The target was an acetyltransferase from Burkholderiales, or possibly one domain of it. The binding site lay across several strands and their neighbouring loops, where hydrophobic side chains and accessible backbone groups were bordered by mostly acidic residues.

Target sequence: MLARHTLIDYDREMALVAVYKERAPARDGEFSEAEHMIGVSRYIANPDLTSCEFSLVVDDKFNGQGLGSRLMLSIMDVARHKGLSEIDGLALVNNASILKLIKNLGFQIQTCAEGPDFKLCRKTL

Starting nanobody (VHH) sequence: EVQLVESGGGLVQAGGSLRLSCVASGIGANLDVMAWYRQPPGNERDWVATIAFSNIKYADSVKGRFTVSRDNAKNTLYLQMNSLEPEDTATYYCWDFLRRIWGQGTLVTVSS

The predicted pose of the binder on its target:
């Protein structure tokens, strides 16, 4: 399981992507490698550069392995390092484990219009 | 920059079927966490379905009639709509959760 910084302008936004690398033999005895995204956290700094918006999602198949914790703690640490004082955003809470994580990290949680599995989350860093 | 374009809407009789497409393009486009919404005329947007990795969830009003699928090779998200009812009349939007972007919408009209 691999987390990496990819695809993003690090001045105003960053994403951490967890991937699962799958190796499969090809028909001729070679192998192929594919990456499957299994979790993402990202933030975009707001124009005031004191707050940011985040997104979090973890594949249900990989729940209970501490992936959501690692993704969120890492993005929060980067936001603190950048001097941001507030983070708020949208999490896909498709199971009790993700909801518990967000609560344990000290976020205030609200329902939102985007759907029953999406939660608005806010925290002072 | 990622862009989403919906298509496949149109006029259909009650009981009929339509398949909507949402094509994602641009650097970094992916369909891992996507949703379908609809906005009936004169009303607010309502959630229809969410696909996150291998997990799909539907609003109660469409369960058993609508099916979400995706084809990653074509960067296309689909909404198969069966047993359509006049109450399904709406502009349908796809939504990229991670980038917080919407498509422009495709109109579905279901006549009785």
């Amino acid at each position: 399981m691999l987390a990496r910084h990819t695809l993003i302008d690090y001045d105003r936004e960053m994403a951490l992507v967890a991937v699962y690398k799958e190796r499969a033999p090809a028909r001729d005895g070679e192998f192929s490698e594919a990456e499957h995204m299994i979790g993402v956290s990202r933030y975009i700094a707001n124009p005031d550069l004191t707050s940011c918006e985040f997104s979090l999602v973890v594949d249900d198949k990989f729940n209970g392995q501490g992936l959501g914790s690692r993704l969120m703690l890492s993005i929060m640490d980067v936001a603190r390092h950048k001097g941001l004082s507030e983070i708020d955003g949208l999490a896909l809470v498709n199971n009790a484990s993700i909801l518990k994580l967000i609560k344990n990290l000290g976020f205030q949680i609200q329902t939102c219009a985007e759907g029953p599995d999406f939660k608005l989350c806010r925290k002072t860093l | 920059e990622v862009q989403l374009v919906e298509s496949g809407g149109g006029l259909v009789q009650a009981g009929g079927s339509l398949r909507l497409s949402c094509v994602a393009s641009g650097i970094g486009a992916n369909l891992d966490v996507m949703a379908w919404y609809r906005q009936p005329p004169g009303n607010e947007r309502d959630w229809v379905a969410t696909i996150a990795f291998s997990n799909i969830k539907y609003a109660d009003s469409v369960k058993g009639r609508f099916t979400v699928s995706r084809d990653n090779a074509k960067n296309t998200l689909y909404l198969q709509m069966n047993s359509l009812e006049p109450e399904d009349t709406a502009t349908y939007y796809c939504w990229d959760f991670l980038r917080r972007i919407w498509g422009q919408g495709t109109l579905v009209t279901v006549s009785s």

Residues are numbered sequentially along each chain, not by an antibody scheme. All structures and changes in binding were computed, and none was checked by experiment.

The first candidate carried S54R in the binder's CDR2, where serine only grazed target D59 and K61. The variant was predicted to be about as able to bind as the starting design and was not kept. Arginine formed a salt bridge with D59 but lay near the positive K61, so attraction and repulsion may have cancelled.

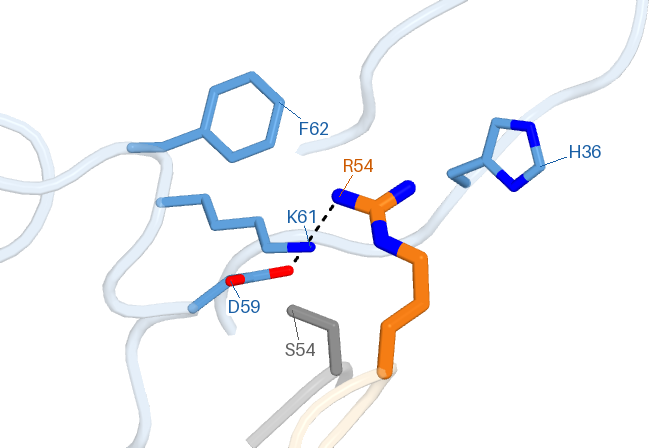
S54R beside target D59 and K61, with the old side chain gray, the new one orange and target residues blue. The close-ups each come from a single predicted structure, whose polar contacts are dashed; only those that persist from model to model count as bonds in the text.

The next candidate was A52Y/S54R, adding a replacement at a CDR2 alanine that scarcely reached target L92. The model suggested higher affinity, and this became the best design so far. Tyrosine packed against target V57, D60 and L92 and hydrogen-bonded to D60, while arginine now rested on target H36. Since S54R alone had changed little, the gain probably depended on tyrosine filling space that alanine left empty.

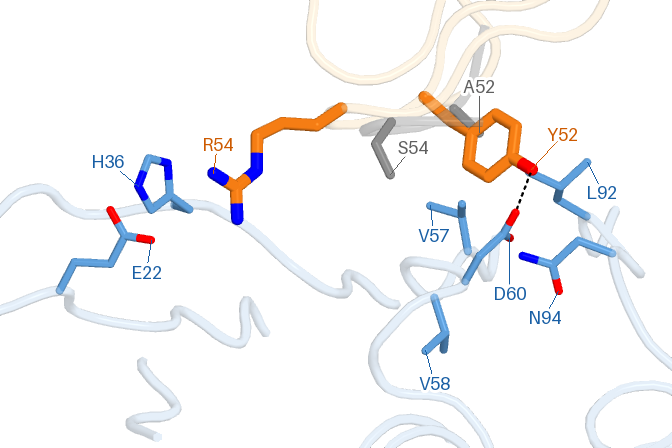
A52Y/S54R among target H36, V57, D60 and L92.

Y52K exchanged that ring, with its contacts to target V57, D60 and L92, for lysine. Scoring suggested poorer binding, and tyrosine stayed. The complex could not be modelled reliably, so no contacts explain the result, although a flexible, charged chain may be a poor substitute for a ring beside valine and leucine.

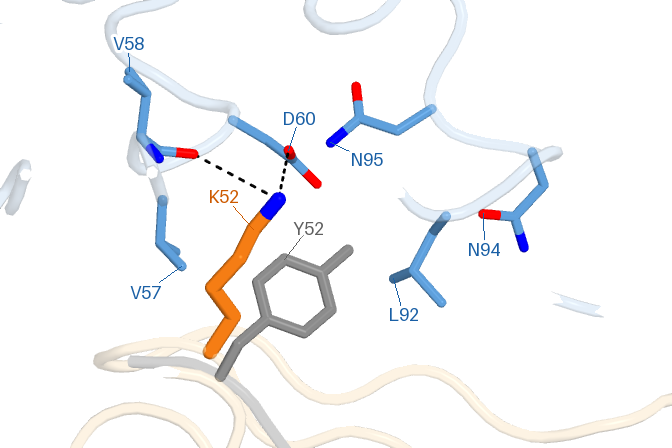
Y52K near target V57, D60 and L92.

In CDR3, F97Y added a hydroxyl to a ring lying against target S55, L56, V57, L90, A91 and F118. The variant was expected to bind better and was carried forward. Tyrosine preserved much of the packing and hydrogen-bonded to the backbone of target L56 and L90. Burying a hydroxyl is costly unless it finds partners, and here the backbone apparently supplied them.

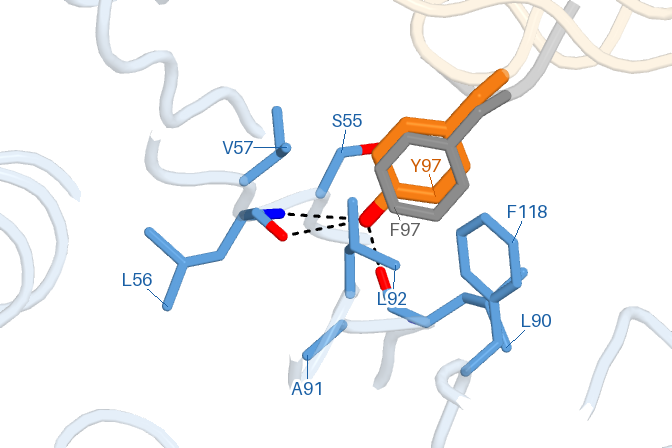
F97Y among target S55, L56, L90 and F118.

V33L/Y97A/L98G altered that tyrosine, a CDR1 valine touching target V57, and a CDR3 leucine that met target V40 and bonded through its backbone to target R42. Modelled affinity fell far below that of the best design so far. Binder L33 and A97 packed only on target F118, G98 hardly reached target S55, and binder R100 lost its hydrogen bonds to target F54 and S55. Stripping CDR3 of bulk was a likely cause, though no single replacement could be blamed.

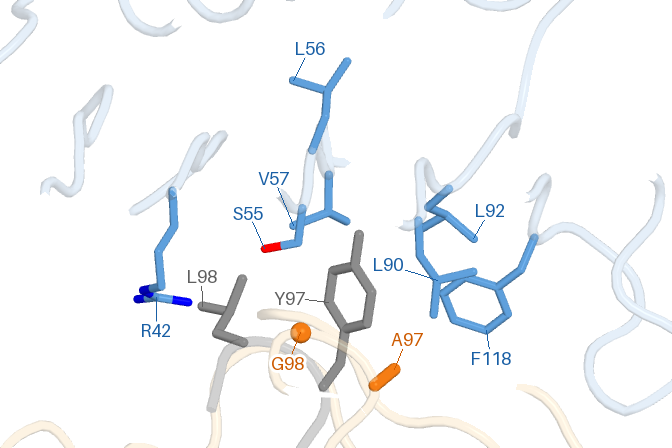
Y97A/L98G beside target R42, S55, L90 and F118.

T50L replaced a CDR2 threonine that rested on target F118. Scoring suggested essentially unchanged binding, so threonine remained. Leucine reached target L92 as well as F118, but the added hydrophobic contact brought no evident advantage in this setting.

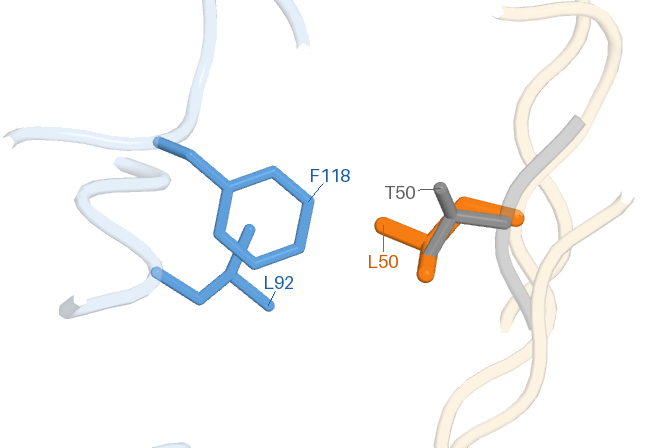
T50L beside target L92 and F118.

N55Y changed a CDR2 asparagine that hydrogen-bonded to target D59 and lay against D60. The variant was predicted to be less able to bind and was set aside. Tyrosine kept those contacts, but binder R54 left target E22 and H36 for D59, and binder T50 lost target F118. The larger ring may have disturbed the rest of the loop.

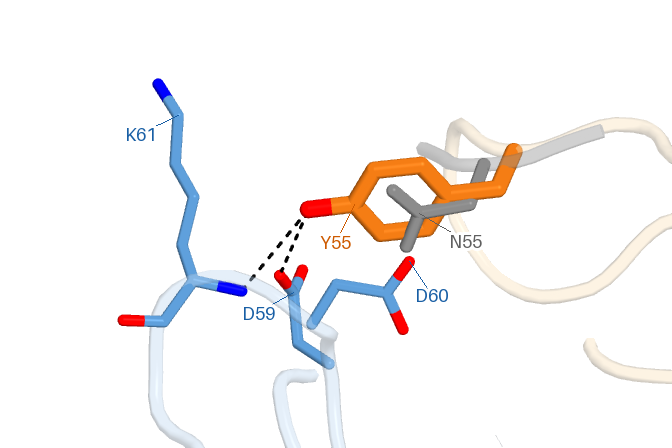
N55Y near target D59, D60 and K61.

L98D put an acid in place of the CDR3 leucine that touched target V40. The model suggested lower affinity, and leucine was retained. Aspartate kept the backbone hydrogen bond to target R42 and added a salt bridge with it, but lost V40. The charge pair probably did not repay the lost packing and the cost of removing water from a carboxylate.

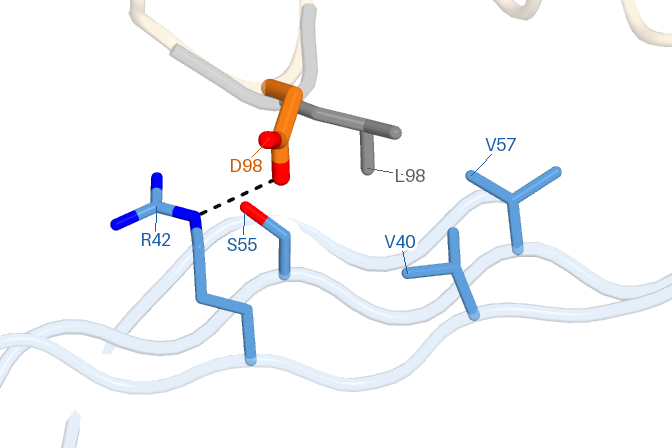
L98D beside target V40 and R42.

F53R/Y97F removed the hydroxyl that bonded to the target backbone and replaced a CDR2 phenylalanine spanning target M37 to V40 and V57 to D59. Scoring suggested far poorer binding, and the pair was dropped. No dependable structure emerged. A charge on a largely hydrophobic patch and the missing hydroxyl could both have contributed.

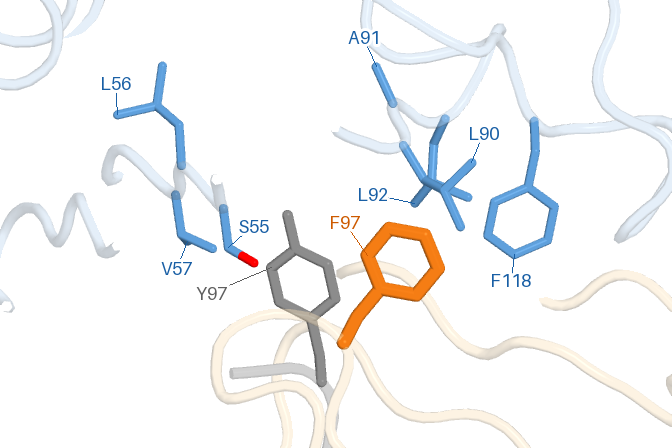
Y97F near target L56, L90 and F118.

L98F exchanged the leucine against target V40 for an aromatic residue. The variant was predicted to be better able to bind and became the best design so far. Phenylalanine covered target S55 and V57 as well as V40, suggesting that this stretch of strands rewarded a broader nonpolar surface.

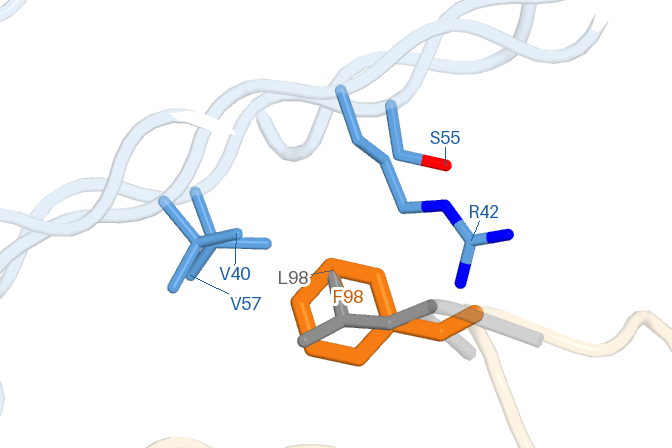
L98F among target V40, R42, S55 and V57.

F53Y added a hydroxyl to the CDR2 ring lying across target M37 to V40 and V57 to D59. The model put affinity much lower than before, and the replacement was discarded. Tyrosine lost target V40 and V58, while binder R54 moved from target H36 toward D59 and the like-charged K61. Unlike the hydroxyl at binder position 97, this one found no hydrogen bond to the target, which may have made it costly to accommodate.

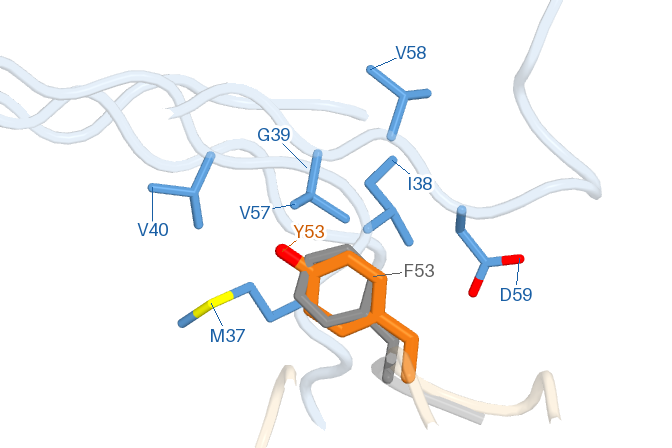
F53Y among target M37, I38, V40, V57 and D59.

T50L/F53L/R99G changed the same phenylalanine, the threonine on target F118, and a CDR3 arginine with no lasting target contact. Scoring suggested better binding, and all three were carried forward. Binder L50 touched target L92 and F118, L53 held a smaller patch of target M37, I38, V57 and D59, and G99 remained out of contact. Binder F98 also gained packing against target R42. Glycine may have let CDR3 settle differently, but the contacts did not reveal which replacement mattered, and T50L alone had earlier appeared neutral.

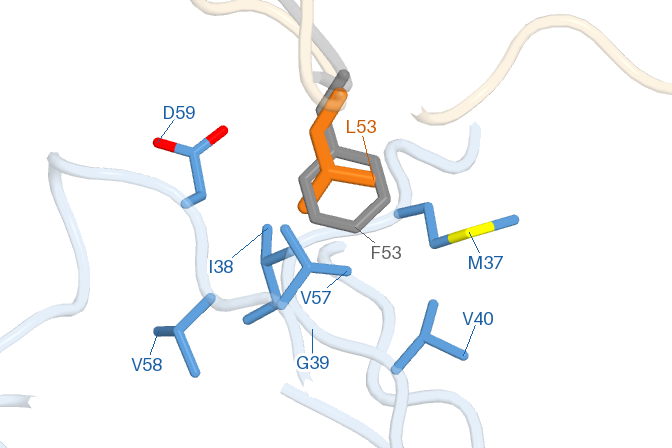
F53L beside target M37, I38, V57 and D59.

Y97L replaced the CDR3 tyrosine that packed on target S55, L90 and F118 and bonded to the backbone of L56 and L90. The variant was expected to be far less able to bind and was not kept. Leucine had the same packing partners but no such bonds, and binder R100 lost its hydrogen bond to target S55. Hydrophobic contact alone seemed insufficient here.

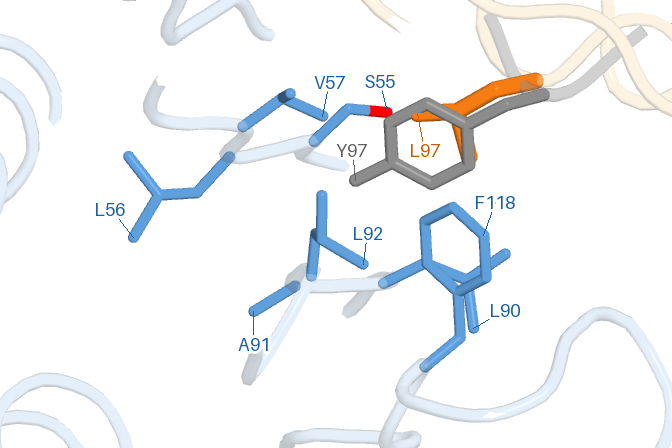
Y97L among target S55, L56, L90 and F118.

L50T/Y97F restored starting residues in place of the leucine on target L92 and F118 and the backbone-bonded tyrosine. The model suggested lower affinity, so the best design so far stood. Threonine lost L92, and phenylalanine packed without hydrogen bonds. Earlier single replacements pointed to the hydroxyl as the likelier cause, although this pair did not separate the effects.

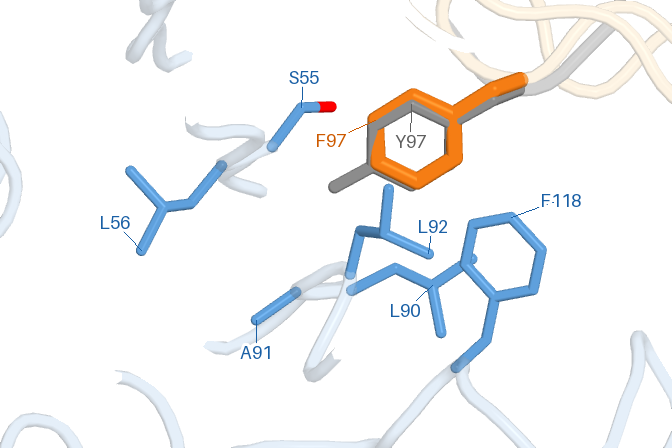
Y97F beside target S55, L56, L90 and F118.

Y52A/L53F/R54D changed consecutive CDR2 residues: tyrosine on target V57, D60, L92 and N94, leucine on the patch around target M37, and arginine hydrogen-bonded to target H36. Scoring suggested much poorer binding, and none was adopted. Phenylalanine still covered its patch, but alanine only brushed target L92 and aspartate only brushed target D59. Lost packing and an acid placed near an acidic loop were both plausible causes.

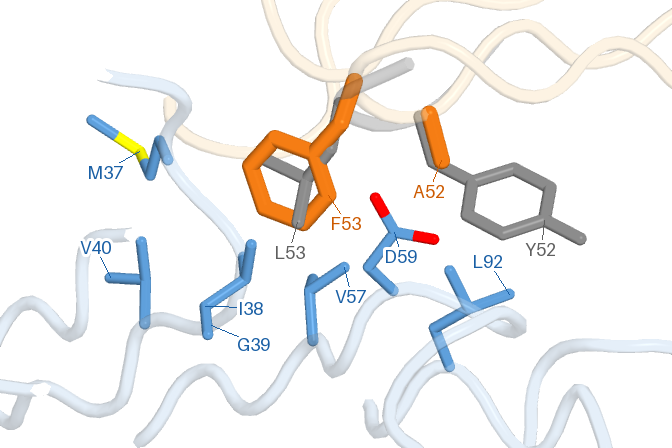
Y52A/L53F near target M37, V57, D59 and L92.

L50D introduced a charge where the CDR2 leucine met target L92 and F118. The variant was predicted to bind far less well, and leucine stayed. Aspartate made no persistent target contact. Because threonine had been tolerated here, the penalty probably came from a carboxylate beside nonpolar side chains more than from reduced size.

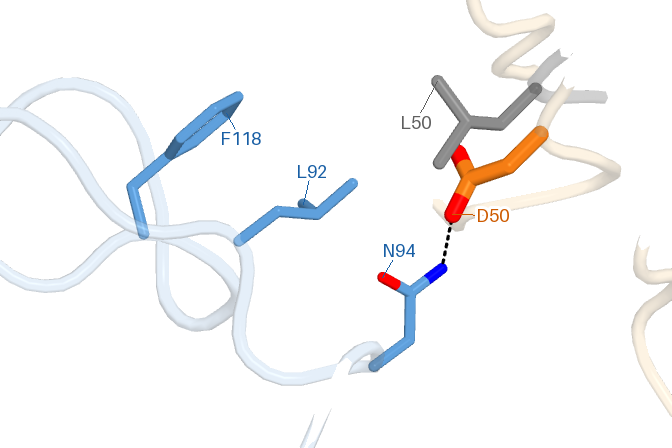
L50D near target L92, N94 and F118.

D32G/F98Y altered a CDR1 aspartate resting on target M37 and the CDR3 ring covering target V40, R42, S55 and V57. Computed affinity was much lower than before, and the pair was set aside. Glycine lost M37, tyrosine lost V57, and binder R54 lost its hydrogen bond to target H36. A looser CDR1 or an unpartnered hydroxyl might have been responsible, but neither replacement was tried alone.

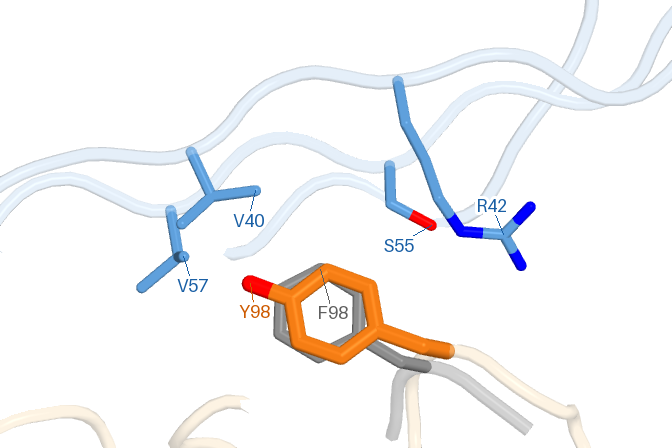
F98Y among target V40, R42, S55 and V57.

Y97F by itself removed the hydroxyl that bonded to the backbone of target L56 and L90. Scoring suggested far poorer binding, and tyrosine was retained. Phenylalanine still packed on target S55, V57, L90 and F118, which implicated the missing hydrogen bonds, although binder Y52 also lost target N94 and binder R54 its bond to target H36. The contacts did not clearly explain why the drop exceeded that for L50T/Y97F.

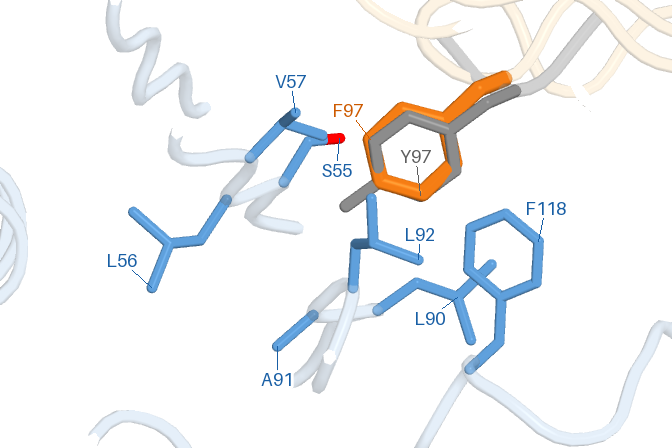
Y97F among target S55, L56, V57, L90 and F118.

The best design overall carried T50L/A52Y/F53L/S54R/F97Y/L98F/R99G. It was predicted to bind far better than the starting design, and its interface was modelled with confidence.

Final sequence: EVQLVESGGGLVQAGGSLRLSCVASGIGANLDVMAWYRQPPGNERDWVALIYLRNIKYADSVKGRFTVSRDNAKNTLYLQMNSLEPEDTATYYCWDYFGRIWGQGTLVTVSS

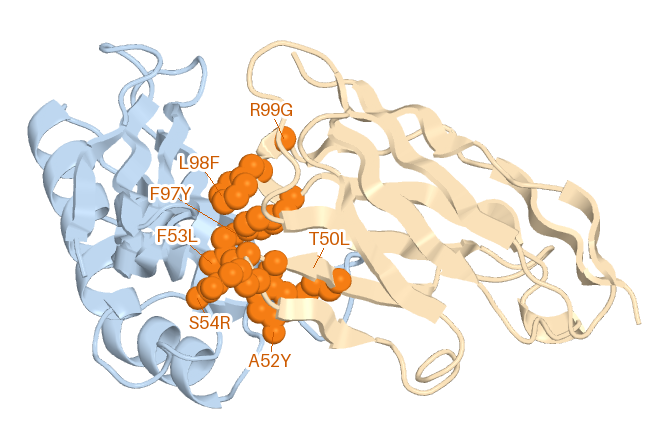
The whole final complex, with the target pale blue, the binder pale orange and side chains that differ from the start as orange spheres.

The predictions favored a binder that covered the target's hydrophobic strands with CDR2 and CDR3 and placed polar groups where they had partners. The clearest preference was for tyrosine at binder position 97, bonded to the backbone of target L56 and L90. Phenylalanine suited position 98, over target V40 and V57, and tyrosine suited position 52, between target L92 and D60. Position 53 accepted the nonpolar leucine or phenylalanine, and position 50 leucine or threonine. Binder R54 and G99 were adopted only in combinations, so their own value remained uncertain. Around this core, binder W95 packed on target L90 and F118, framework Y37 bonded to the backbone of target E114, and binder K57 and R100 paired with target D117 and E53, respectively, though none of these was varied.

The predictions disfavored aspartate at binder positions 50 and 98, lysine at 52, tyrosine at 53 and 55, and every tested departure from tyrosine at 97. A new salt bridge was not enough to improve predicted binding, and an added hydroxyl helped only where the target backbone was placed to receive it.